The target is a DUF1643 domain-containing protein from Oscillospiraceae, or possibly one domain of it: MPNNNPGNTNVLTGNMKTTAVFSRDGKYRYLLEKEWDETLPKAAIIMIQAGTADTVKMDTTTMLCVTNACDNSFGSISILNLFSSIHSDIPLSDKVNNAMIVRCCDEADKIIFAFGKGKQHLERKLEVLKMLEGYKEKFCCIADKRGRTLFHPLAPQVRREWILVPFQNEVNT

The starting design is a 67-residue minibinder: MKMTLEEVLKKIADEVKDYELVYYESLESRDGKKQYFIFEFKDKNGEIIYRPYVVKDGKLKRLPGSR

The predicted pose of the binder on its target:
């Protein structure tokens, strides 16, 4: 086979497998999963509401999750949300979303809670934490350099760097 | 080796006999080698119990849940 590469170059080839799970009517996204290195740990990331990213199109949040998970030595991410409805004025979830959260978090090595602090959606945050309470050893969240915690990936303080710290179920402070 | 919902329910019957089954879902693992059965039960006080199980190589194992 002929060598198609210039002599003083370093050719690297990478793969990324993306899996997306939508409801049949397309109004809910239950999972967006990206895998690039099966030898590295798996991260489950729990945010607020599903966006429109799919197997090809990325949104800003998805790009930040991939880049920062890679920088933290993960080989895959499973993007999950409190609410699986896409672009709804009223965020909605269903039992399929709950089941997907449990499965992905069982498979993950770390569970990154990235849905922000405060009273917004507190009942749903607490419900998800109850579903996952047996996995507390996997719990972490995104901190900034000042030690503030539980950021969403779009927060300006953490867009360029994640510091992952143990999560102590402090959702309303 | 896979199990049906009926087979799983028979195996856990004594463990959940005092609970009302409210919802279940079955999912395969990422590599297809495991089946997840994710149950939601209601106890006599109306509280929801999240009870996941996994089946691998024909063996049923209870996973961590709410209790």
């Amino acid at each position: 086979m002929p060598n198609n590469n210039p002599g003083n170059t370093n050719v690297l080839t990478g793969n990324m497998k993306t899996t997306a799970v939508f409801s049949r009517d397309g109004k809910y996204r239950y999972l967006l999963e990206k895998e690039w290195d099966e030898t590295l740990p798996k991260a489950a990331i729990i945010m607020i509401q599903a966006g429109t990213a799919d197997t090809v199109k990325m949104d800003t949040t998805t790009m930040l999750c991939v880049t920062n998970a890679c920088d933290n030595s993960f080989g895959s991410i499973s993007i999950l949300n409190l609410f699986s409805s896409i672009h709804s004025d009223i965020p909605l979830s269903d039992k399929v979303n709950n089941a997907m959260i449990v499965r992905c978090c069982d498979e993950a090595d770390k569970i990154i809670f990235a849905f922000g602090k405060g009273k917004q959606h507190l009942e749903r945050k607490l419900e998800v934490l109850k579903m996952l309470e047996g996995y507390k050893e996997k719990f972490c969240c995104i901190a900034d350099k000042r030690g503030r915690t539980l950021f969403h990936p779009l927060a300006p303080q953490v867009r360029r760097e994640w510091i992952l710290v143990p999560f102590q179920n402090e959702v309303n402070t | 080796m896979k199990m049906t919902l009926e087979e799983v329910l028979k195996k856990i019957a004594d463990e959940v006999k005092d609970y009302e089954l409210v919802y279940y879902e079955s999912l395969e693992s990422r590599d297809g080698k495991k089946q997840y059965f994710i149950f939601e039960f209601k106890d006599k006080n109306g509280e929801i119990i999240y009870r996941p199980y996994v089946v691998k190589d024909g063996k049923l194992k209870r996973l961590p849940g709410s209790r």

The site centers on two helical stretches of the target, Lys95 to Glu107 and Glu127 to Met131, with the loop through Tyr135 alongside. The binder lays a four-stranded sheet across them, while its loop residue Arg30 reaches polar target strands bearing Glu33, Glu35, Lys42, Ser76 and Ser78. All structures and binding effects here are computed, not measured. Each step mutates the reference, the best design so far, and is judged against it.

The first step is Glu25→Val, and the predicted binding call is a gain. On the binder's first strand, glutamate rested against target Ala99; valine keeps that contact and adds Lys95. Binder Leu27 also reaches target Met100, although Ile48 loses its backbone hydrogen bond to target Lys130. A compact hydrocarbon probably suits the alanine methyl group and lysine stem better than a carboxylate does. This variant becomes the reference.

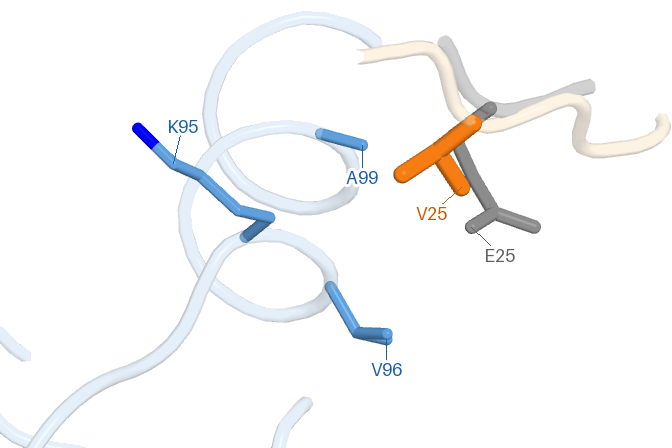
Glu25→Val beside target Lys95, Val96 and Ala99, with the old side chain gray, the new one orange and the target residues blue. Only one of the repeated predictions is pictured each time, with dashes for its possible hydrogen bonds; the text goes by what most predictions agree on, which may be fewer bonds.

For the Glu28→Pro variant, the computed strength of binding grows. This first-strand position hydrogen-bonds to target Arg103 through the backbone both before and after, so the contacts do not explain the gain. Removing an acid near target Asp106 and Glu107 is one possible cause. Pro28 joins Val25 in the reference.

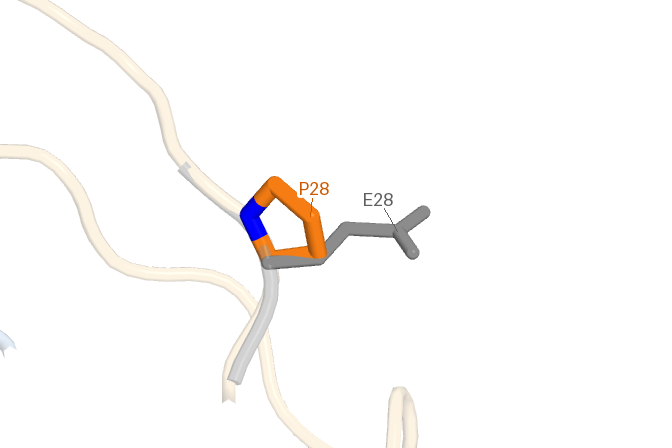
Glu28→Pro, with no target residue near enough to be drawn.

Leu63→Phe is predicted to underperform the reference by a wide margin. Leucine, on the fourth strand, lay against target Asp106, whereas the ring meets Tyr135 instead. Binder Tyr50 and Ser66 both lose touch with target Lys130, suggesting that the larger side chain disturbs the fit nearby. Leucine stays.

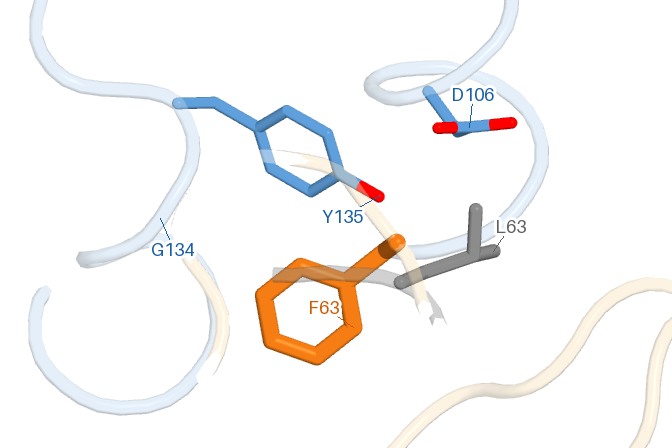
Leu63→Phe with target Asp106, Gly134 and Tyr135.

With Val25→Phe, the modelled call is a loss. The ring still touches target Ala99 but exchanges Lys95 for Val96. Since valine improves on glutamate and phenylalanine falls short of valine, this spot appears to favor a side chain that is small as well as nonpolar.

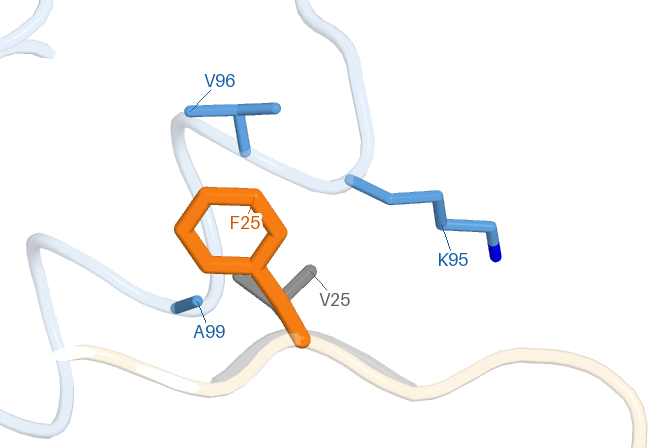
Val25→Phe with target Lys95, Val96 and Ala99.

For Arg30→Tyr, predicted binding weakens sharply. In the reference, this loop arginine forms salt bridges with target Glu33 and Glu107, hydrogen-bonds to Ser76 and Ser78, and lies close to the like charge of Lys42. Tyrosine touches both glutamates and hydrogen-bonds to Glu33, but loses the ion pairs, the serines and a backbone bond to Glu107. A rigid, bulky ring may be hard to accommodate among these charged groups.

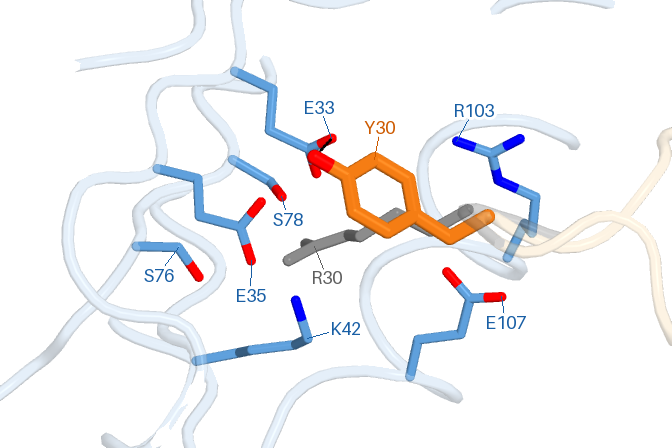
Arg30→Tyr with target Glu33, Lys42, Ser76, Ser78 and Glu107.

Set against the reference, Tyr50→Thr is expected to bind less well. From the third strand, tyrosine hydrogen-bonded to target Glu127 and covered Lys130 and Met131; threonine makes no lasting contact. Elsewhere, binder Val25 leaves target Lys95, and Arg30 loses its salt bridge to target Glu107. Threonine is probably too short to reach the helix.

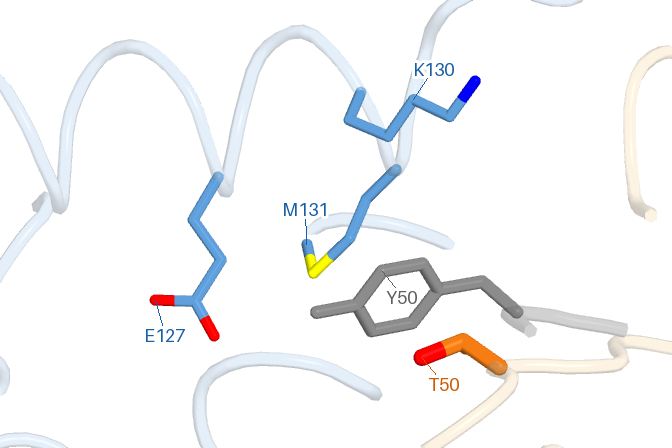
Tyr50→Thr with target Glu127, Lys130 and Met131.

The computed call for Ser26→Ile is essentially no change. Neither side chain engages the target steadily, as might be expected between binder residues 25 and 27, since side chains alternate faces along a strand. Binder Tyr36 gains target Glu107 while Val25 loses target Lys95, and the reference keeps its serine.

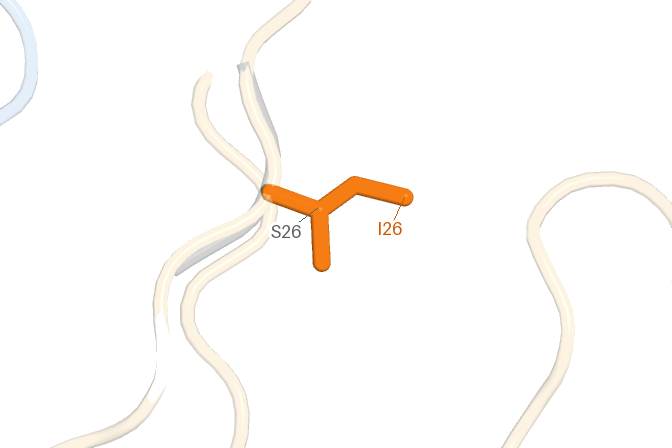
Ser26→Ile, with no target residue close enough to appear.

In the Tyr50→Phe variant, the predicted strength of binding stays about the same. Phenylalanine gives up the hydrogen bond to target Glu127 and the contact with Lys130, keeps Met131, and picks up Val102, which binder Pro52 ceases to touch. Taken with the threonine result, this suggests that nonpolar reach toward Met131 matters more than the hydroxyl. Tyrosine is retained.

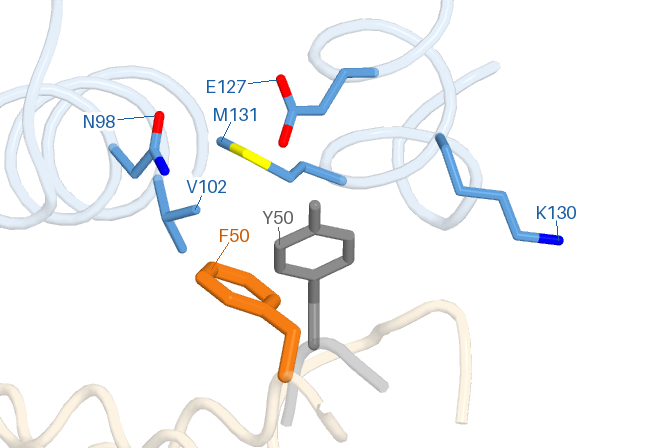
Tyr50→Phe with target Val102, Glu127, Lys130 and Met131.

Glu40→Asn + Tyr50→Met + Leu63→Ile roughly matches the reference in the predictions. On the second strand, Asn40 drops the glutamate's salt bridge to target Lys95 and finds no steady partner. Met50 meets target Val102 and Met131, as phenylalanine did, and Ile63 preserves the contact with target Asp106. A long nonpolar residue at 50 and an aliphatic one at 63 seem tolerable, although opposing effects could be cancelling. None of these mutations is kept.

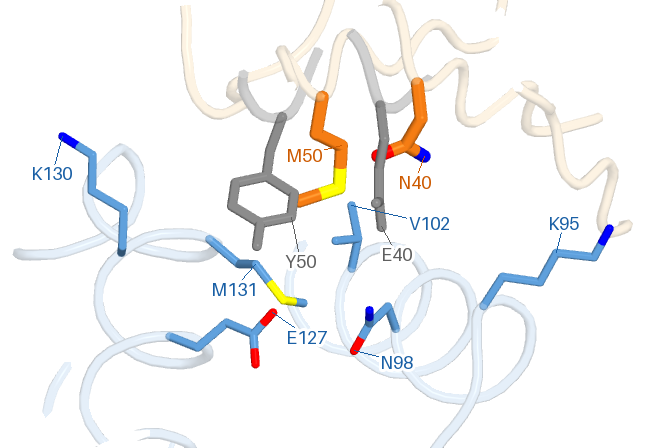
Tyr50→Met and Glu40→Asn with target Lys95, Val102, Glu127, Lys130 and Met131.

For Gly65→Tyr, the predicted call is a loss. The loop glycine only grazed target Met131, Glu133 and Gly134, and tyrosine merely brushes Glu133. Meanwhile the binder loses the Leu27 contact with target Arg103, the Arg30 salt bridge to target Glu107 and the Tyr50 hydrogen bond to target Glu127. The loop may depend on glycine's small size or backbone freedom.

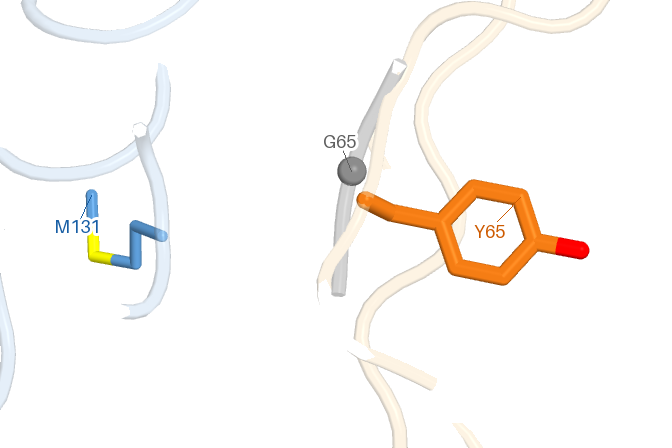
Gly65→Tyr beside target Met131.

With Leu63→Tyr, the modelled strength of binding shrinks. Tyrosine maintains leucine's contact with target Asp106, binder Pro64 gains a backbone hydrogen bond to target Tyr135, and Arg30 switches a salt bridge from target Glu107 to Glu35. These contacts do not readily explain the decline, but both aromatic replacements fare worse than leucine, which points to a poor fit for rings here.

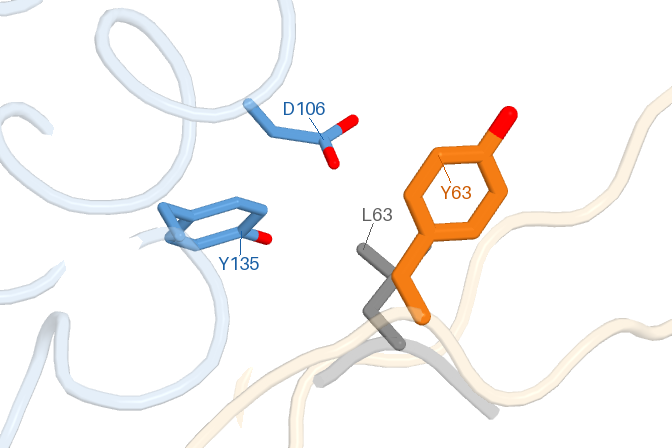
Leu63→Tyr with target Asp106 and Tyr135.

Pro28→Gln + Ile38→Leu + Gly65→His is predicted to fall far below the reference. Gln28 keeps the backbone bond to target Arg103. On the second strand, Leu38 adds target Asn98 to isoleucine's partners, Ala99 and Val102, while His65 loses even glycine's light contact. Binder Arg30 also parts from target Lys42 and Ser76, and Pro52 from target Val102. Replacing glycine may contribute, as the tyrosine variant suggests, but the individual effects cannot be separated.

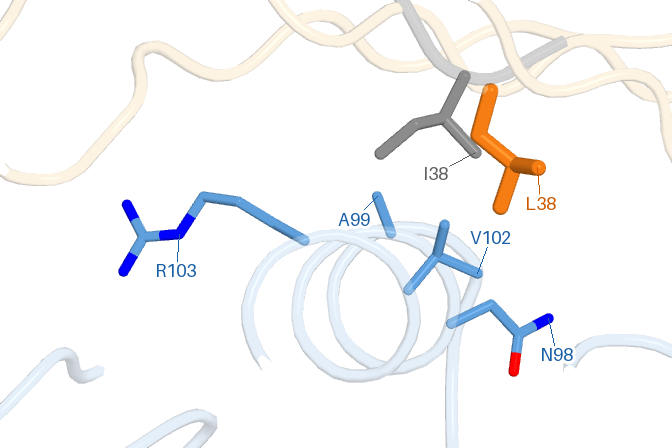
Ile38→Leu with target Asn98, Ala99, Val102 and Arg103.

The computed call for Arg30→Lys is a loss. Lysine preserves the positive charge, the salt bridge to target Glu33 and the backbone bond to Glu107, but loses the Glu107 salt bridge and the hydrogen bonds to Ser76 and Ser78. Its single amino group may satisfy this polar site less well than arginine's broad guanidinium does; charge alone appears insufficient.

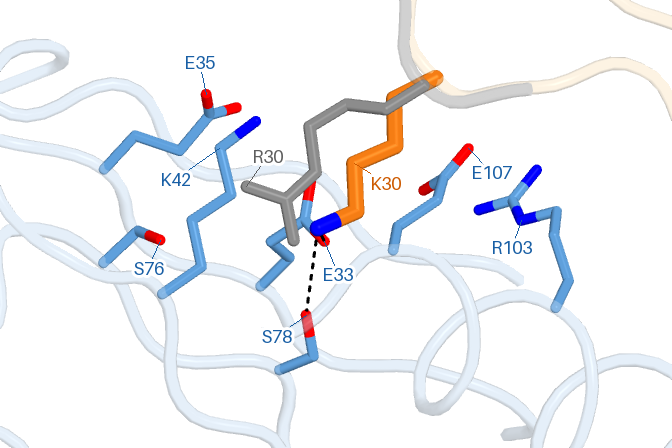
Arg30→Lys with target Glu33, Lys42, Ser76, Ser78 and Glu107.

For Pro64→Glu, predicted binding drops steeply. The loop proline nestled against target Gly134 and Tyr135, whereas glutamate only skims Gly134, and binder Tyr50 loses target Lys130. Proline's rigid, nonpolar ring probably both shapes the loop and complements the tyrosine, roles that a flexible acid fills poorly.

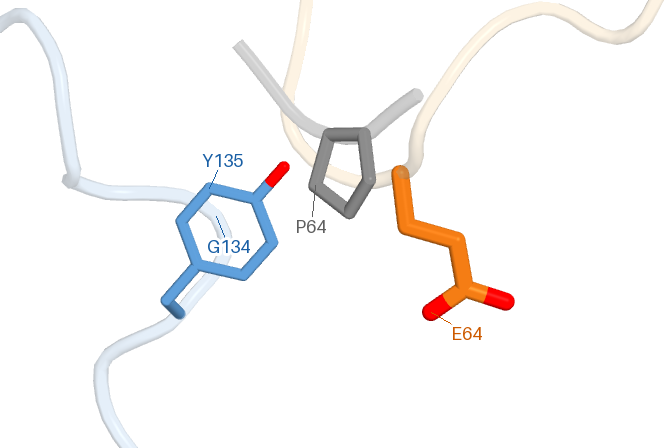
Pro64→Glu with target Gly134 and Tyr135.

Pro28→Glu + Arg30→Lys + Pro64→Ala is expected to underperform the reference heavily. Glu28 retains the backbone bond to target Arg103. Lys30 pairs with target Glu33 and Glu35, but loses the serines and Glu107 and approaches the like-charged Lys17. Ala64 touches target Gly134 without reaching Tyr135. Both Glu28 and Lys30 have already compared poorly in single mutations, so alanine's share is unknown.

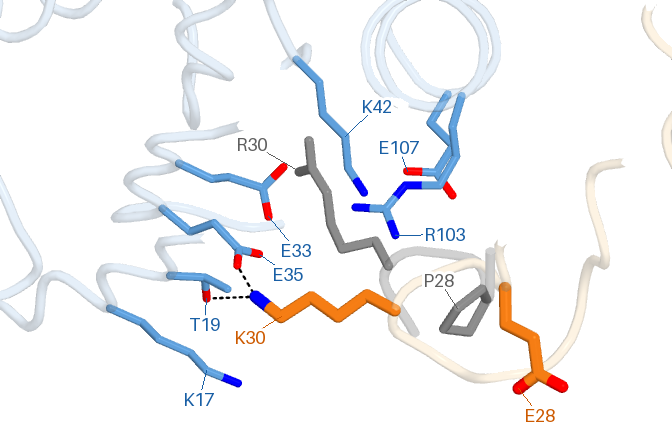
Arg30→Lys and Pro28→Glu with target Lys17, Glu33, Glu35, Arg103 and Glu107.

With Ser29→Trp, the modelled call is a large loss. The loop serine lightly touched target Arg103 and Glu107. Tryptophan presses against both, and binder Tyr36 gains a hydrogen bond to target Glu107, but neighboring Arg30 loses its packing against target Glu33 and Lys42. The indole may displace the loop or shield charged groups from water, outweighing the added contact.

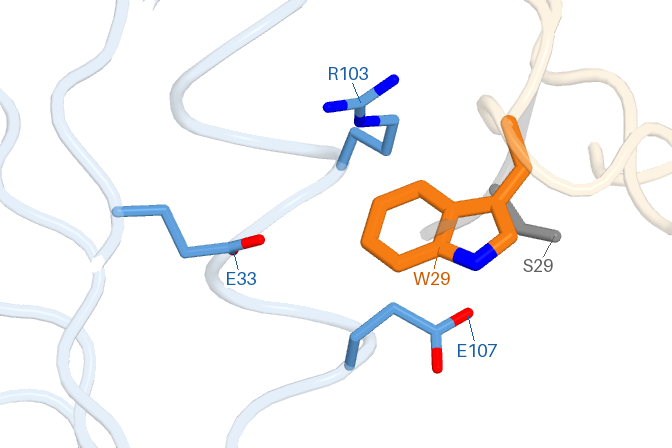
Ser29→Trp with target Glu33, Arg103 and Glu107.

For Pro28→Arg + Glu40→Gln + Pro52→Tyr, the predicted strength of binding grows. Arg28 keeps the backbone bond to target Arg103, and Gln40 gives up the contact and salt bridge with target Lys95. On the third strand, proline touched only target Val102; Tyr52 also lies against Met131 and hydrogen-bonds to its backbone. Fuller coverage of this nonpolar patch is a plausible benefit, as is positive charge near the target's acids, but no mutation is tested alone. All three enter the reference.

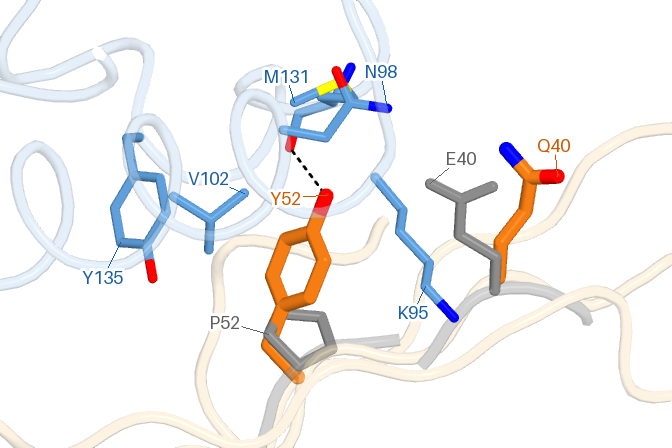
Pro52→Tyr and Glu40→Gln with target Lys95, Asn98, Val102, Met131 and Tyr135.

Arg30→Val is computed to perform about as well as this new reference. Here arginine forms salt bridges with target Glu33 and Glu35, a hydrogen bond to Ser76 and a backbone bond to Glu107; valine merely grazes Glu33, Arg103 and Glu107. The contacts do not explain the tie. Arginine's bonds may only just repay the cost of shedding water and approaching target Lys42, so that a small residue does as well while lysine and tyrosine fit poorly. The changed background could also matter. Arginine stays.

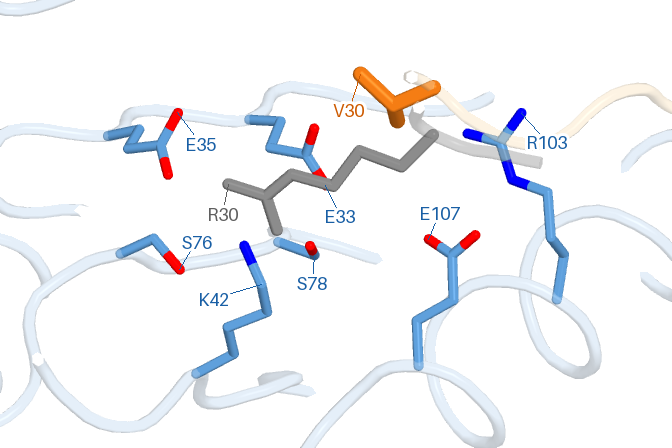
Arg30→Val with target Glu33, Glu35, Lys42, Ser76, Arg103 and Glu107.

The best design overall differs from the start by Glu25→Val + Glu28→Arg + Glu40→Gln + Pro52→Tyr. It is predicted to bind far better than the starting design, and its interface is modelled with confidence.

Its sequence is: MKMTLEEVLKKIADEVKDYELVYYVSLRSRDGKKQYFIFQFKDKNGEIIYRYYVVKDGKLKRLPGSR

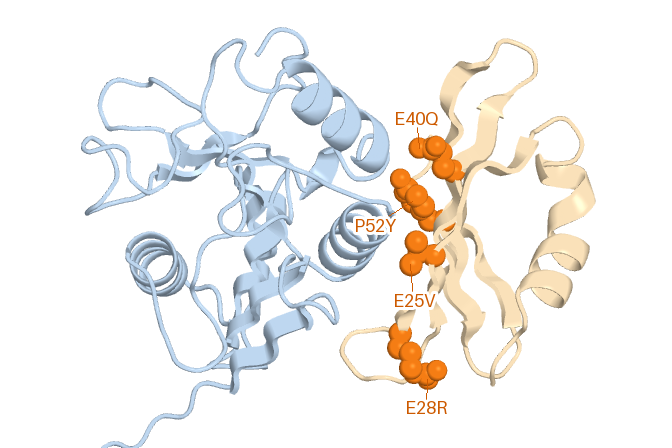
The final complex, with the target pale blue, the binder pale orange and the side chains that differ from the start as orange spheres.

Against this target, the predictions favor a sheet that covers the nonpolar parts of the helices with well-sized side chains. Binder position 25 does best with a compact hydrophobic residue beside target Lys95 and Ala99. Position 50 needs enough length to reach target Met131, with tyrosine and phenylalanine about equal. Tyrosine at 52, spanning target Val102 and Met131, belongs to a favored combination that also places arginine at 28 and dispenses with the salt bridge from 40. At 28, the backbone bonds to target Arg103 whatever the side chain, and proline is preferred to glutamate. Binder Tyr23, Leu27, Tyr36 and Ile38 line the helix from target Lys95 to Asp106, although none is tested individually.

Around that core, the predictions favor an aliphatic residue at binder position 63 against target Asp106, proline at 64 against target Tyr135, and the small residues Ser29 and Gly65. Position 30 accepts arginine or, in the best design, valine, so its salt bridges appear dispensable. The choices to avoid are aromatic rings at 25, 29, 30, 63 and 65, lysine at 30, a short side chain at 50, and glutamate at 25, 28 or 64.